The target is a bacterial DUF2087 domain-containing protein, possibly a single domain of it, and the binder is a nanobody.

Target sequence: MSKINVDEFEKRLEALCLKKGGRGLPRKRQDQHILFKSIALILEPHRDYSESELNEVLKQWLAKIGQKIEIDHVTLRRHLVDEGYISRDRAGMLYKVNDAKMADLFEPETNAINPAKVIEKALKRKEQKKRQYLNRTKRN

Starting nanobody: QVQLVESGGGLVRTGGSLRLSCAASGSILSFPFIKWYRQAPGLQREWIATIKGWVPIYYASSVEGRFTGSRENEETVYLYLNNLEPEDTAVYYCEVLNSVDLRTYWGQGTQVTVSS

Predicted complex (target, then binder):
Amino acid sequence: MSKINVDEFEKRLEALCLKKGGRGLPRKRQDQHILFKSIALILEPHRDYSESELNEVLKQWLAKIGQKIEIDHVTLRRHLVDEGYISRDRAGMLYKVNDAKMADLFEPETNAINPAKVIEKALKRKEQKKRQYLNRTKRN
Amino acid sequence: QVQLVESGGGLVRTGGSLRLSCAASGSILSFPFIKWYRQAPGLQREWIATIKGWVPIYYASSVEGRFTGSRENEETVYLYLNNLEPEDTAVYYCEVLNSVDLRTYWGQGTQVTVSS
Repeated sequence: MSKINVDEFEKRLEALCLKKGGRGLPRKRQDQHILFKSIALILEPHRDYSESELNEVLKQWLAKIGQKIEIDHVTLRRHLVDEGYISRDRAGMLYKVNDAKMADLFEPETNAINPAKVIEKALKRKEQKKRQYLNRTKRN
Repeated sequence: QVQLVESGGGLVRTGGSLRLSCAASGSILSFPFIKWYRQAPGLQREWIATIKGWVPIYYASSVEGRFTGSRENEETVYLYLNNLEPEDTAVYYCEVLNSVDLRTYWGQGTQVTVSS
């Protein structure tokens, strides 16, 4: 079994986030793991997050990366805990990134990816192509 | 909002050393990664190092063994440049992603000039 590499991660993240899908998380488990990885990547390793701090990060992820994904941040947080990307302490007060699942599924080089920049660049390419097509039609 | 200021560049002879700093300021700073780049005149910007949170640190092959990154605290990152050669002459930049607003920030750069 091969781990997900950088090119595959970026390609799949773009596909999942730039196109409107159905409600909630994608049905394919690998696609869910792509999204969860992209959330883990924007969390600082070894940092304890209060629930309110974590909620703000998840809201920002939804606003900037996952805006086409119809899920609320509370449900998203529950999935991240259940799937082992984030651990919750015994008192339920603090959350932190859990690296074990990611190490099993993803190549180490994926850990340096800025997922917000992946989406930002993809949106710019999409907008530039749209403007190029419009300019071509106006010349005629 | 985050502001980044690189410093520590200067003129140094071949074989010399410099320490570059990247100082961040802003309301809430949470950097899942910090990257160093450099840009020589007329060339494309080149990635040279990534600090993932605090550790591990990844280096481009062109600088591995000569450059060492470190993160001092939430606000300050260093890049130690050793055994400098004229080919290392460039403007050096740091780049961060801030988790709080999911924006990528760059500094203005600091000039490193290595004379023969």

Residues are numbered sequentially along each chain, not by an antibody scheme. All structures and outcomes here are computed predictions about the interface, not measurements.

The nanobody starts out against a target loop running from Leu43 to Tyr49 and the helices nearby. Binder Ser30, Trp54 and Arg71 converge on target Glu44, while binder Pro32, Leu97 and Leu102 gather around target Ile42. Binder Phe33 rests on target Ile113 and Asn114, and residues 101 to 103 of the CDR3 loop pass target Lys64. Each variant is compared with the parent sequence, meaning the best design so far.

Problem: What follows from changing tyrosine 58 to serine in CDR2 and serine 99 to valine in CDR3?

Solution: The variant ranks far lower, and its position on the target is uncertain. Binder Tyr58 only grazes target Pro108 and Asn111, while binder Ser99 hydrogen-bonds to the backbone of target Ile42. Valine has no hydroxyl for that bond, but the effects of the two replacements cannot be separated.

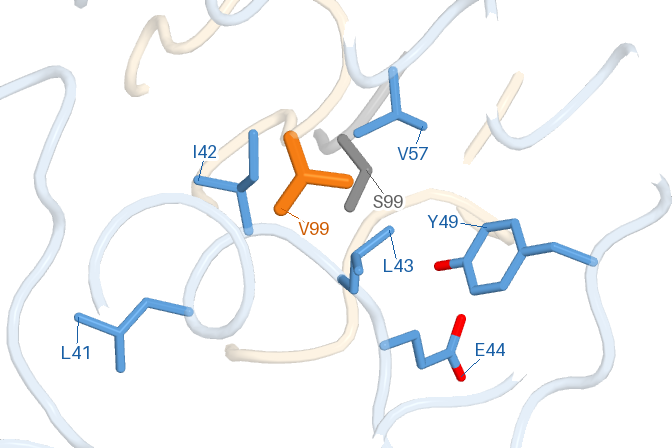
Serine 99 to valine, overlaid on the parent's pose, with the old side chain gray, the new one orange and target residues, including Ile42 and Leu43, blue. Each close-up shows one of several predicted models, with close polar atoms joined by dashes; the text counts only contacts that most of the models share.

Problem: How does serine 30 to aspartate, in CDR1, fare?

Solution: Predicted binding is much weaker, with no reliable pose. The serine hydrogen-bonds to target Glu44, Arg47 and Tyr49. Aspartate would remove a hydrogen-bond donor and bring a negative charge beside Glu44, a likely mismatch.

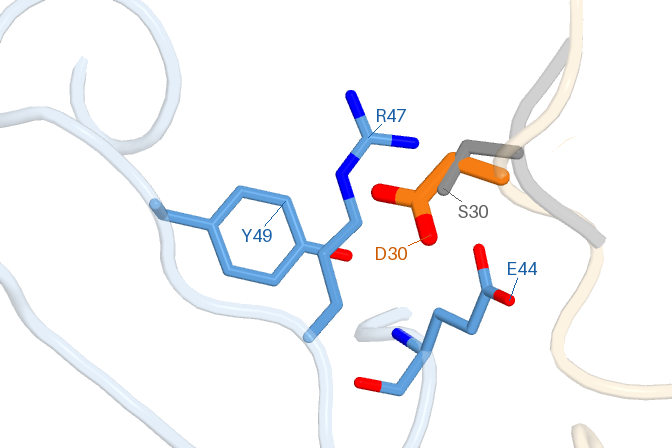
Serine 30 to aspartate, overlaid on the parent's pose beside target Glu44, Arg47 and Tyr49.

Problem: What about tyrosine 58 to asparagine in CDR2, with aspartate 101 to tyrosine in CDR3?

Solution: This is a poorer predicted binder that cannot be placed with confidence. Binder Tyr58 has little contact to lose, and binder Asp101 bonds to target Lys64 through its backbone, which tyrosine could also do. These contacts do not single out a cause.

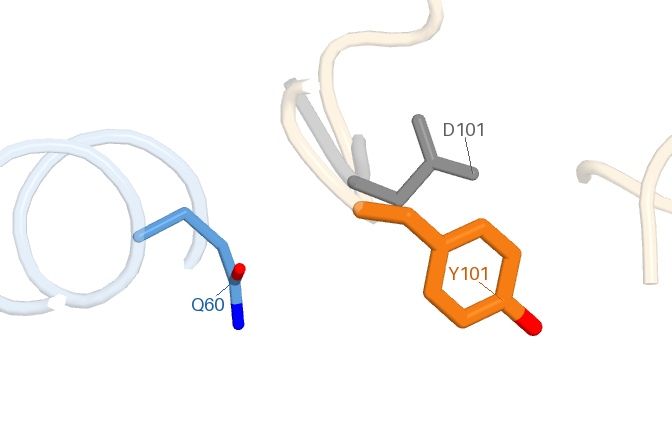
Aspartate 101 to tyrosine, with target Gln60.

Problem: What does leucine 97 to isoleucine do in CDR3?

Solution: The modelled interface deteriorates sharply, leaving no dependable pose. The leucine lies against target Ile42 and Asn114. Isoleucine is just as large and nonpolar but branches closer to the backbone, which suggests that shape matters here.

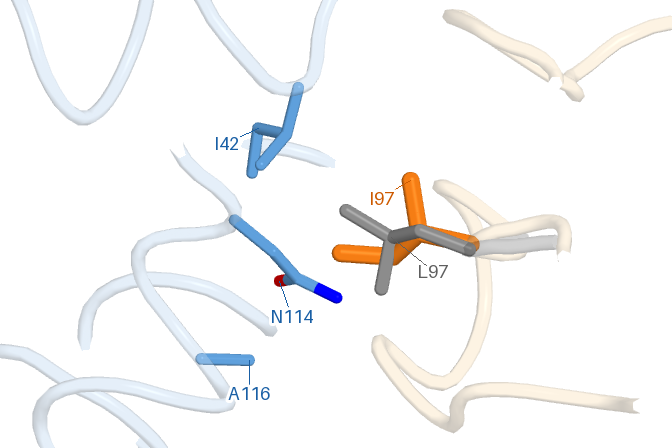
Leucine 97 to isoleucine, with target Ile42, Asn114 and Ala116.

Problem: How does isoleucine 57 to threonine, in CDR2, compare?

Solution: It ranks lower, and its placement is unsure. Threonine is smaller and more polar, but the isoleucine has no consistent contact with the target, so the contacts leave this result unexplained.

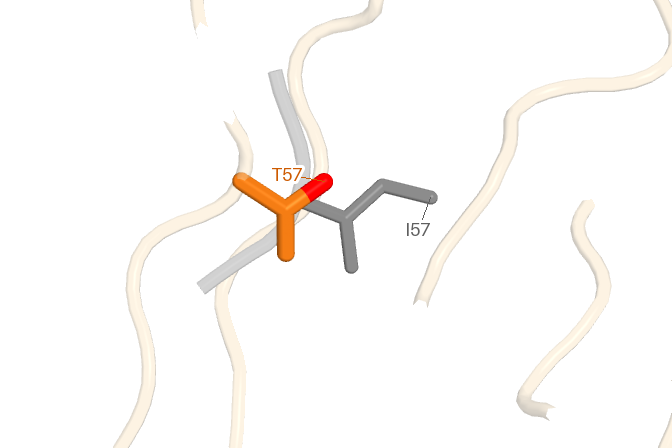
Isoleucine 57 to threonine, with no target residue near enough to draw.

Problem: What is the effect of leucine 97 to histidine in CDR3?

Solution: The replacement is computed to be highly unfavorable and gives no trustworthy pose. A flat, polar ring probably cannot copy leucine's fit against target Ile42 and Asn114. Together with the isoleucine result, this points to a preference for leucine's particular shape.

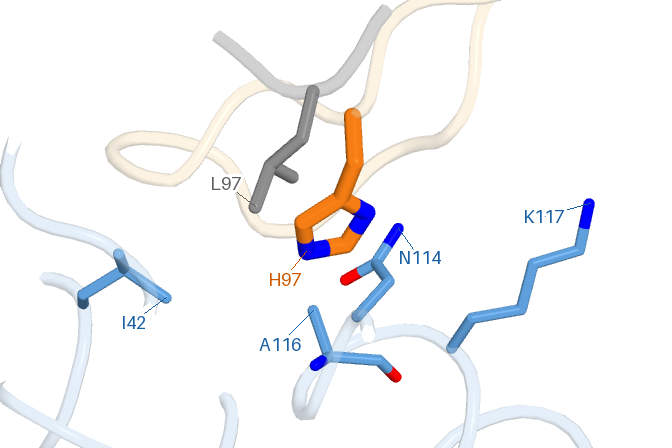
Leucine 97 to histidine, overlaid on the parent's pose near target Ile42, Asn114, Ala116 and Lys117.

Problem: What comes of arginine 103 to aspartate in CDR3?

Solution: Predicted binding is stronger, and this variant becomes the parent sequence. Arginine holds a positive charge near target Lys64, whereas aspartate forms a salt bridge with it. Turning repulsion into attraction probably explains the gain.

Elsewhere, binder Tyr58 settles against target Ala112. The gain comes despite binder Lys35 losing its hydrogen bond to target Ala112, binder Glu95 its salt bridge to target Lys117, and binder Leu97 its contact with target Ile42.

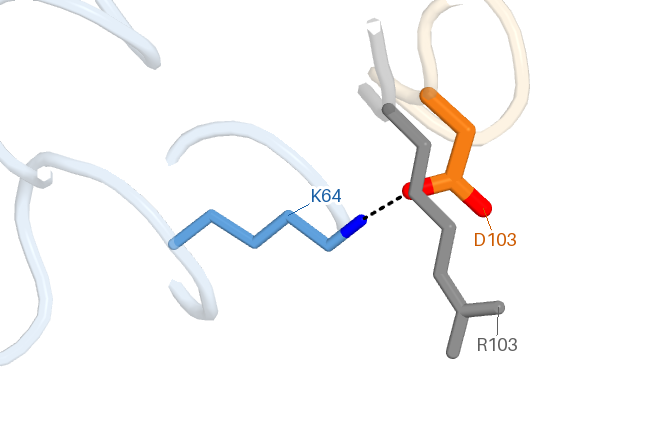
Arginine 103 to aspartate, with target Lys64.

Problem: How does lysine 52 to arginine, in CDR2, affect the design?

Solution: The modelled interface improves greatly, and Arg52 joins Asp103 in the parent sequence. In the preceding design, the lysine simply rests on target Pro45. Arginine lies against target Leu41 and Pro45, hydrogen-bonds to the backbone of target Ala40, Leu41 and Leu43, and forms a salt bridge with target Asp99. Its broad guanidinium group keeps the positive charge while offering more donors, which seems to suit this cluster of backbone carbonyls. Binder Lys35 also regains its bond to target Ala112.

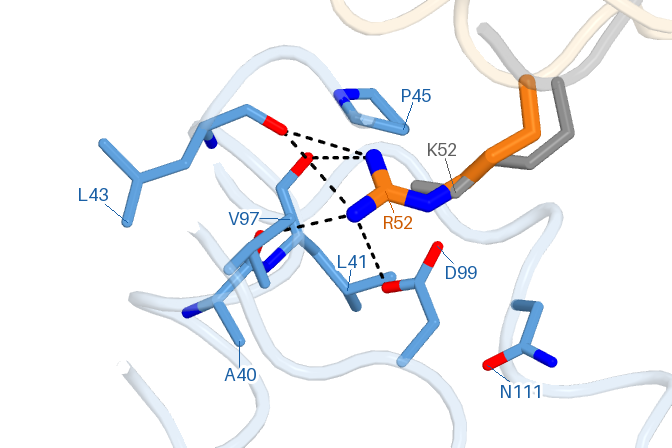
Lysine 52 to arginine, with target residues including Ala40, Leu41, Leu43, Pro45 and Asp99.

Problem: What happens with proline 32 to leucine in CDR1?

Solution: The variant is a much poorer predicted binder. Leucine keeps proline's contact with target Ile42 and also reaches target Glu44, but binder Ser30 loses its hydrogen bond to that glutamate, and binder Ser99 its bond to the Ile42 backbone. Extra bulk, or the loss of proline's rigidity, may unsettle these neighbors.

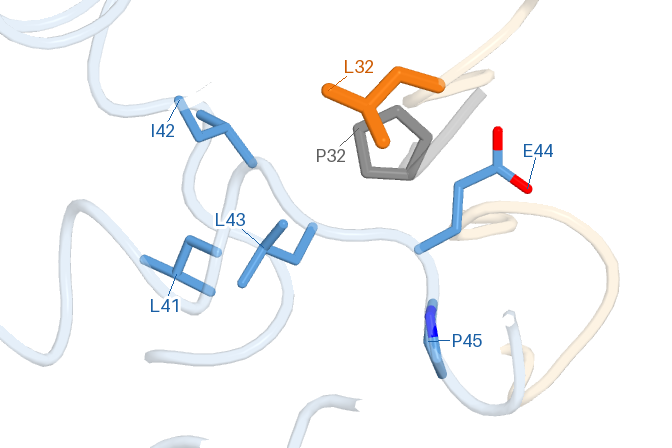
Proline 32 to leucine, with target Leu41 through Pro45.

Problem: Where does aspartate 101 to asparagine, in CDR3, leave the design?

Solution: It ranks lower. Both residues make the same backbone hydrogen bond to target Lys64, so the contacts show no cause. Losing a negative charge near that lysine is one possibility.

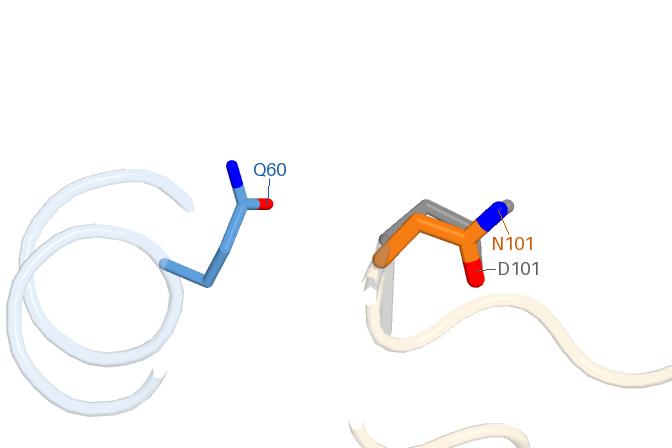
Aspartate 101 to asparagine, with target Gln60.

Problem: What if proline 32 to leucine in CDR1 accompanies threonine 104 to isoleucine in CDR3?

Solution: The pair is computed to be strongly unfavorable. Isoleucine keeps threonine's contact with target Lys117 and adds target Ala116, and binder Glu95 now touches that lysine too. Leucine again reaches target Glu44, while binder Arg71 loses its salt bridge there and binder Ser99 its bond to target Ile42. The pattern resembles that of Leu32 alone, and the separate effect of Ile104 is unknown.

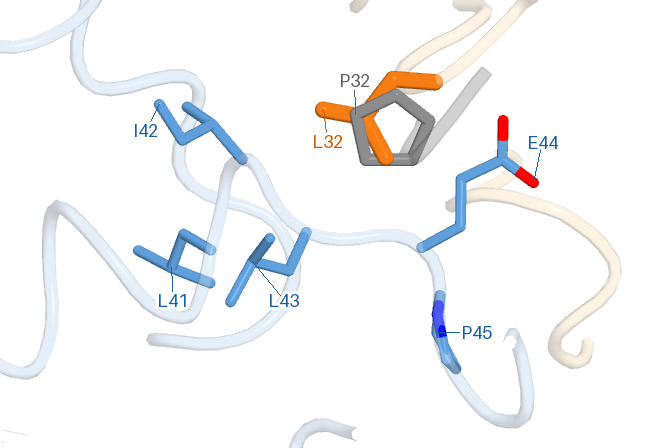
Proline 32 to leucine in this paired variant, with target Leu41 through Pro45.

Problem: How do serine 30 to arginine in CDR1 and aspartate 101 to asparagine in CDR3 perform together?

Solution: Predicted binding is far weaker. Where serine hydrogen-bonds to target Glu44, arginine puts a positive charge near target Arg47. Binder Phe33 also loses contact with target Leu41, Ala112 and Ile113. Binder Asn101 keeps the backbone bond to target Lys64 and costs less on its own, so the arginine probably adds to the loss.

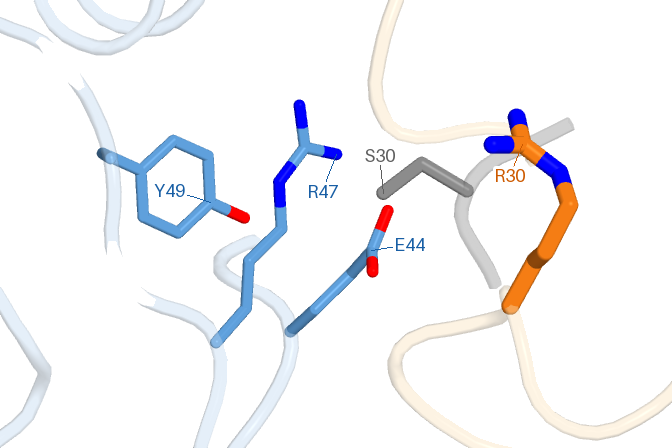
Serine 30 to arginine, with target Glu44, Arg47 and Tyr49.

Problem: What results from glycine 53 to proline in CDR2?

Solution: The design ranks much lower and has no well-defined pose. The glycine only brushes target Pro45, so direct contact explains little. Proline restricts the backbone and might distort the loop carrying binder Arg52 and Trp54.

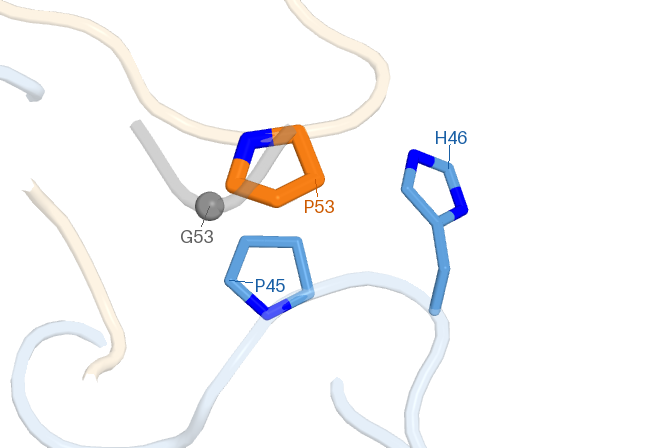
Glycine 53 to proline, overlaid on the parent's pose beside target Pro45 and His46.

Problem: How does the design respond to phenylalanine 33 to threonine in CDR1?

Solution: The modelled interface deteriorates markedly, and the pose becomes uncertain. The phenylalanine spreads across target Leu41 and the target stretch from Asn111 to Asn114. Short, branched and polar, threonine may be unable to reach or suit this surface.

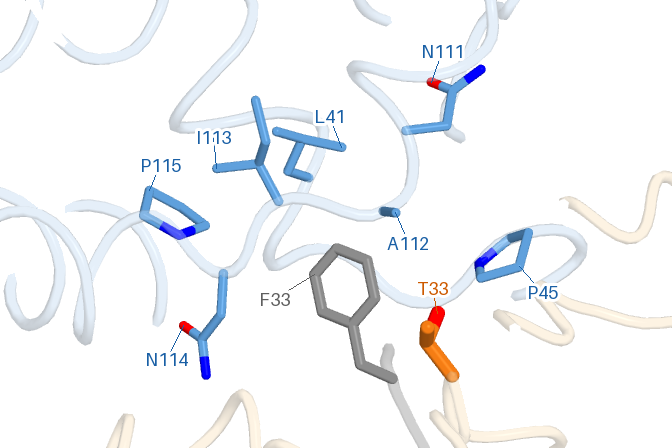
Phenylalanine 33 to threonine, with target Leu41, Pro45 and Asn111 through Pro115.

Problem: What does combining proline 32 to leucine in CDR1 with aspartate 101 to asparagine in CDR3 give?

Solution: A far poorer predicted binder results, consistent with each replacement being unfavorable alone. Leucine meets target Ile42 and Glu44, while asparagine only skims target Gln60 and Lys64. Binder Ser30 and Arg71 lose their bonds to target Glu44, and binder Arg52 its bond to the backbone of target Leu41.

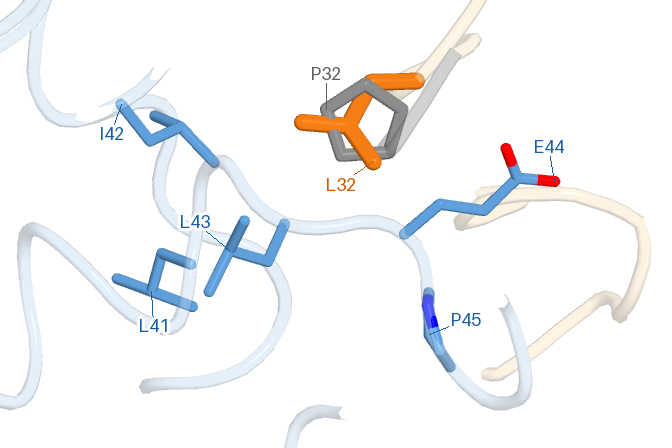
Proline 32 to leucine in this combination, beside target Leu41 through Pro45.

Problem: What about phenylalanine 33 to methionine in CDR1, with tyrosine 58 to asparagine in CDR2?

Solution: This variant ranks higher, and both replacements enter the parent sequence. Of phenylalanine's broad contact, methionine keeps only target Ala112. The tyrosine hydrogen-bonds to the backbone of target Pro108 and lies against target Glu109, Asn111 and Ala112, whereas asparagine scarcely reaches Ala112. These reduced contacts do not explain the gain, and neither replacement can be credited alone. Flexible, nonpolar methionine is at least tolerated in this pairing.

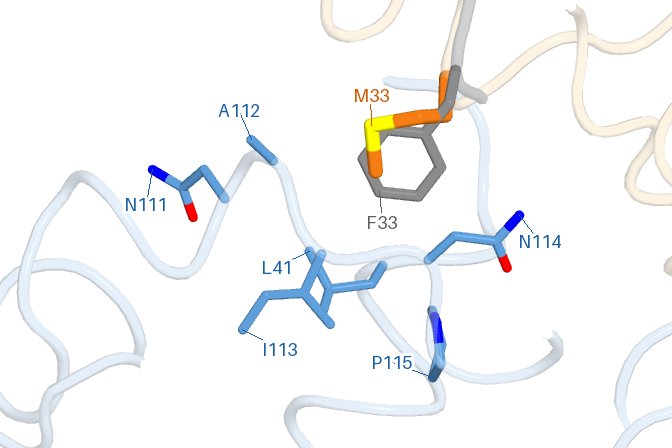
Phenylalanine 33 to methionine, with target Leu41 and Asn111 through Pro115.

Problem: How does proline 32 to tyrosine, in CDR1, turn out?

Solution: It is computed to be very unfavorable. Proline sits against target Ile42 and Leu43, while tyrosine meets target Leu41 and Ile42. The backbone of binder Phe31 loses its hydrogen bond to target Glu44, and binder Thr104 loses both its bond and its packing with target Lys117. As with leucine, a larger residue lacking proline's constraint appears to disturb other contacts.

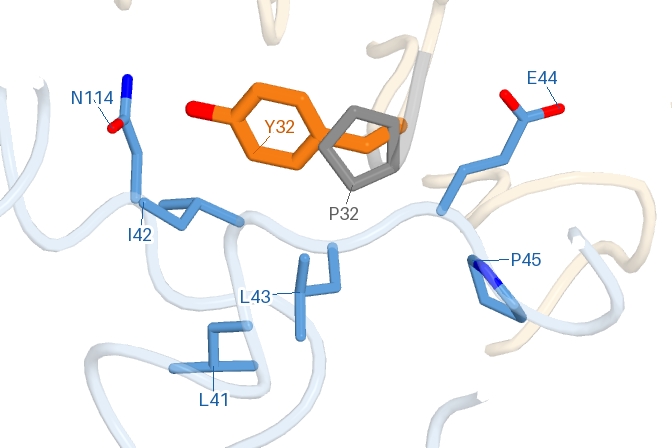
Proline 32 to tyrosine, with target Leu41 through Pro45 and Asn114.

Problem: What follows from serine 30 to alanine in CDR1, with leucine 102 to threonine in CDR3?

Solution: Predicted binding is much weaker, and no convincing pose emerges. The serine hydrogen-bonds to target Glu44 and Tyr49 and touches target Arg47, while the leucine lies against target Ile42, Gln60 and Lys64. Alanine lacks the hydroxyl and threonine offers less nonpolar surface, so either or both could be responsible.

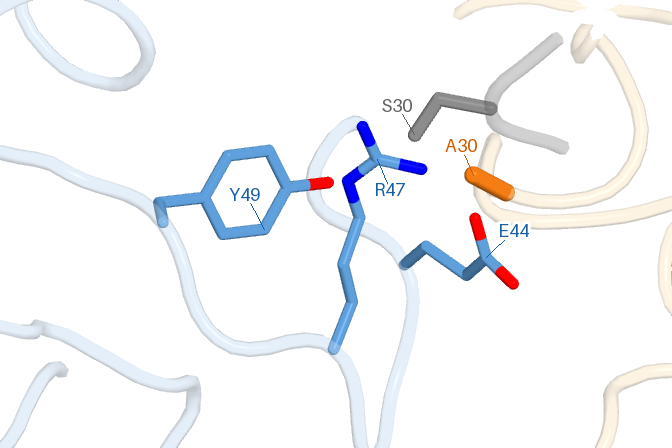
Serine 30 to alanine, overlaid on the parent's pose beside target Glu44, Arg47 and Tyr49.

The best design carries phenylalanine 33 to methionine, lysine 52 to arginine, tyrosine 58 to asparagine and arginine 103 to aspartate. It ranks far higher than the starting nanobody, and its interface is predicted with confidence.

Final sequence: QVQLVESGGGLVRTGGSLRLSCAASGSILSFPMIKWYRQAPGLQREWIATIRGWVPINYASSVEGRFTGSRENEETVYLYLNNLEPEDTAVYYCEVLNSVDLDTYWGQGTQVTVSS

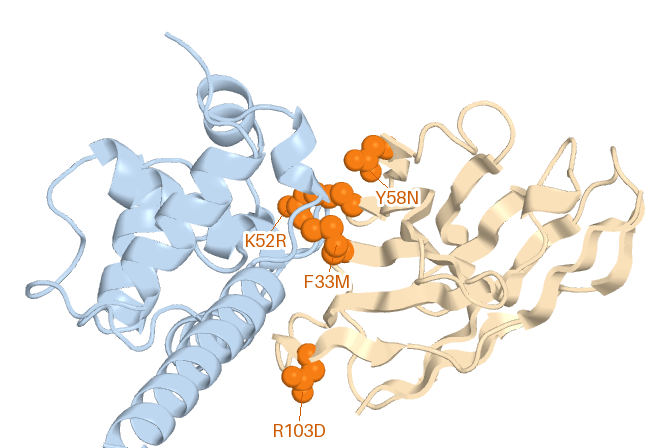
The whole final complex, with the target pale blue, the binder pale orange and the side chains that differ from the start as orange spheres.

Against this target, the predictions favor an arginine at binder position 52, donating hydrogen bonds to the backbone of target Ala40 and Leu41. They also favor negative charge near target Lys64, with aspartate at binder position 103 for the salt bridge and aspartate retained at 101. Target Glu44 is best met by the small hydroxyl side chain of binder Ser30, alongside binder Trp54 and Arg71.

Around target Ile42 and Asn114, the favored designs keep binder Pro32, Leu97 and Leu102 for nonpolar packing and binder Ser99 for its bond to the target backbone. Beside target Ala112, they keep binder Ile57 and a sizable nonpolar residue at binder position 33, with methionine ranking best as part of a pair with Asn58.

On the binder, the predictions argue against either charge at position 30, larger residues at 32, threonine at 33, proline at 53, and isoleucine or histidine at 97. They also caution against adding local contact at the expense of the hydrogen bonds around target Ile42 and Glu44.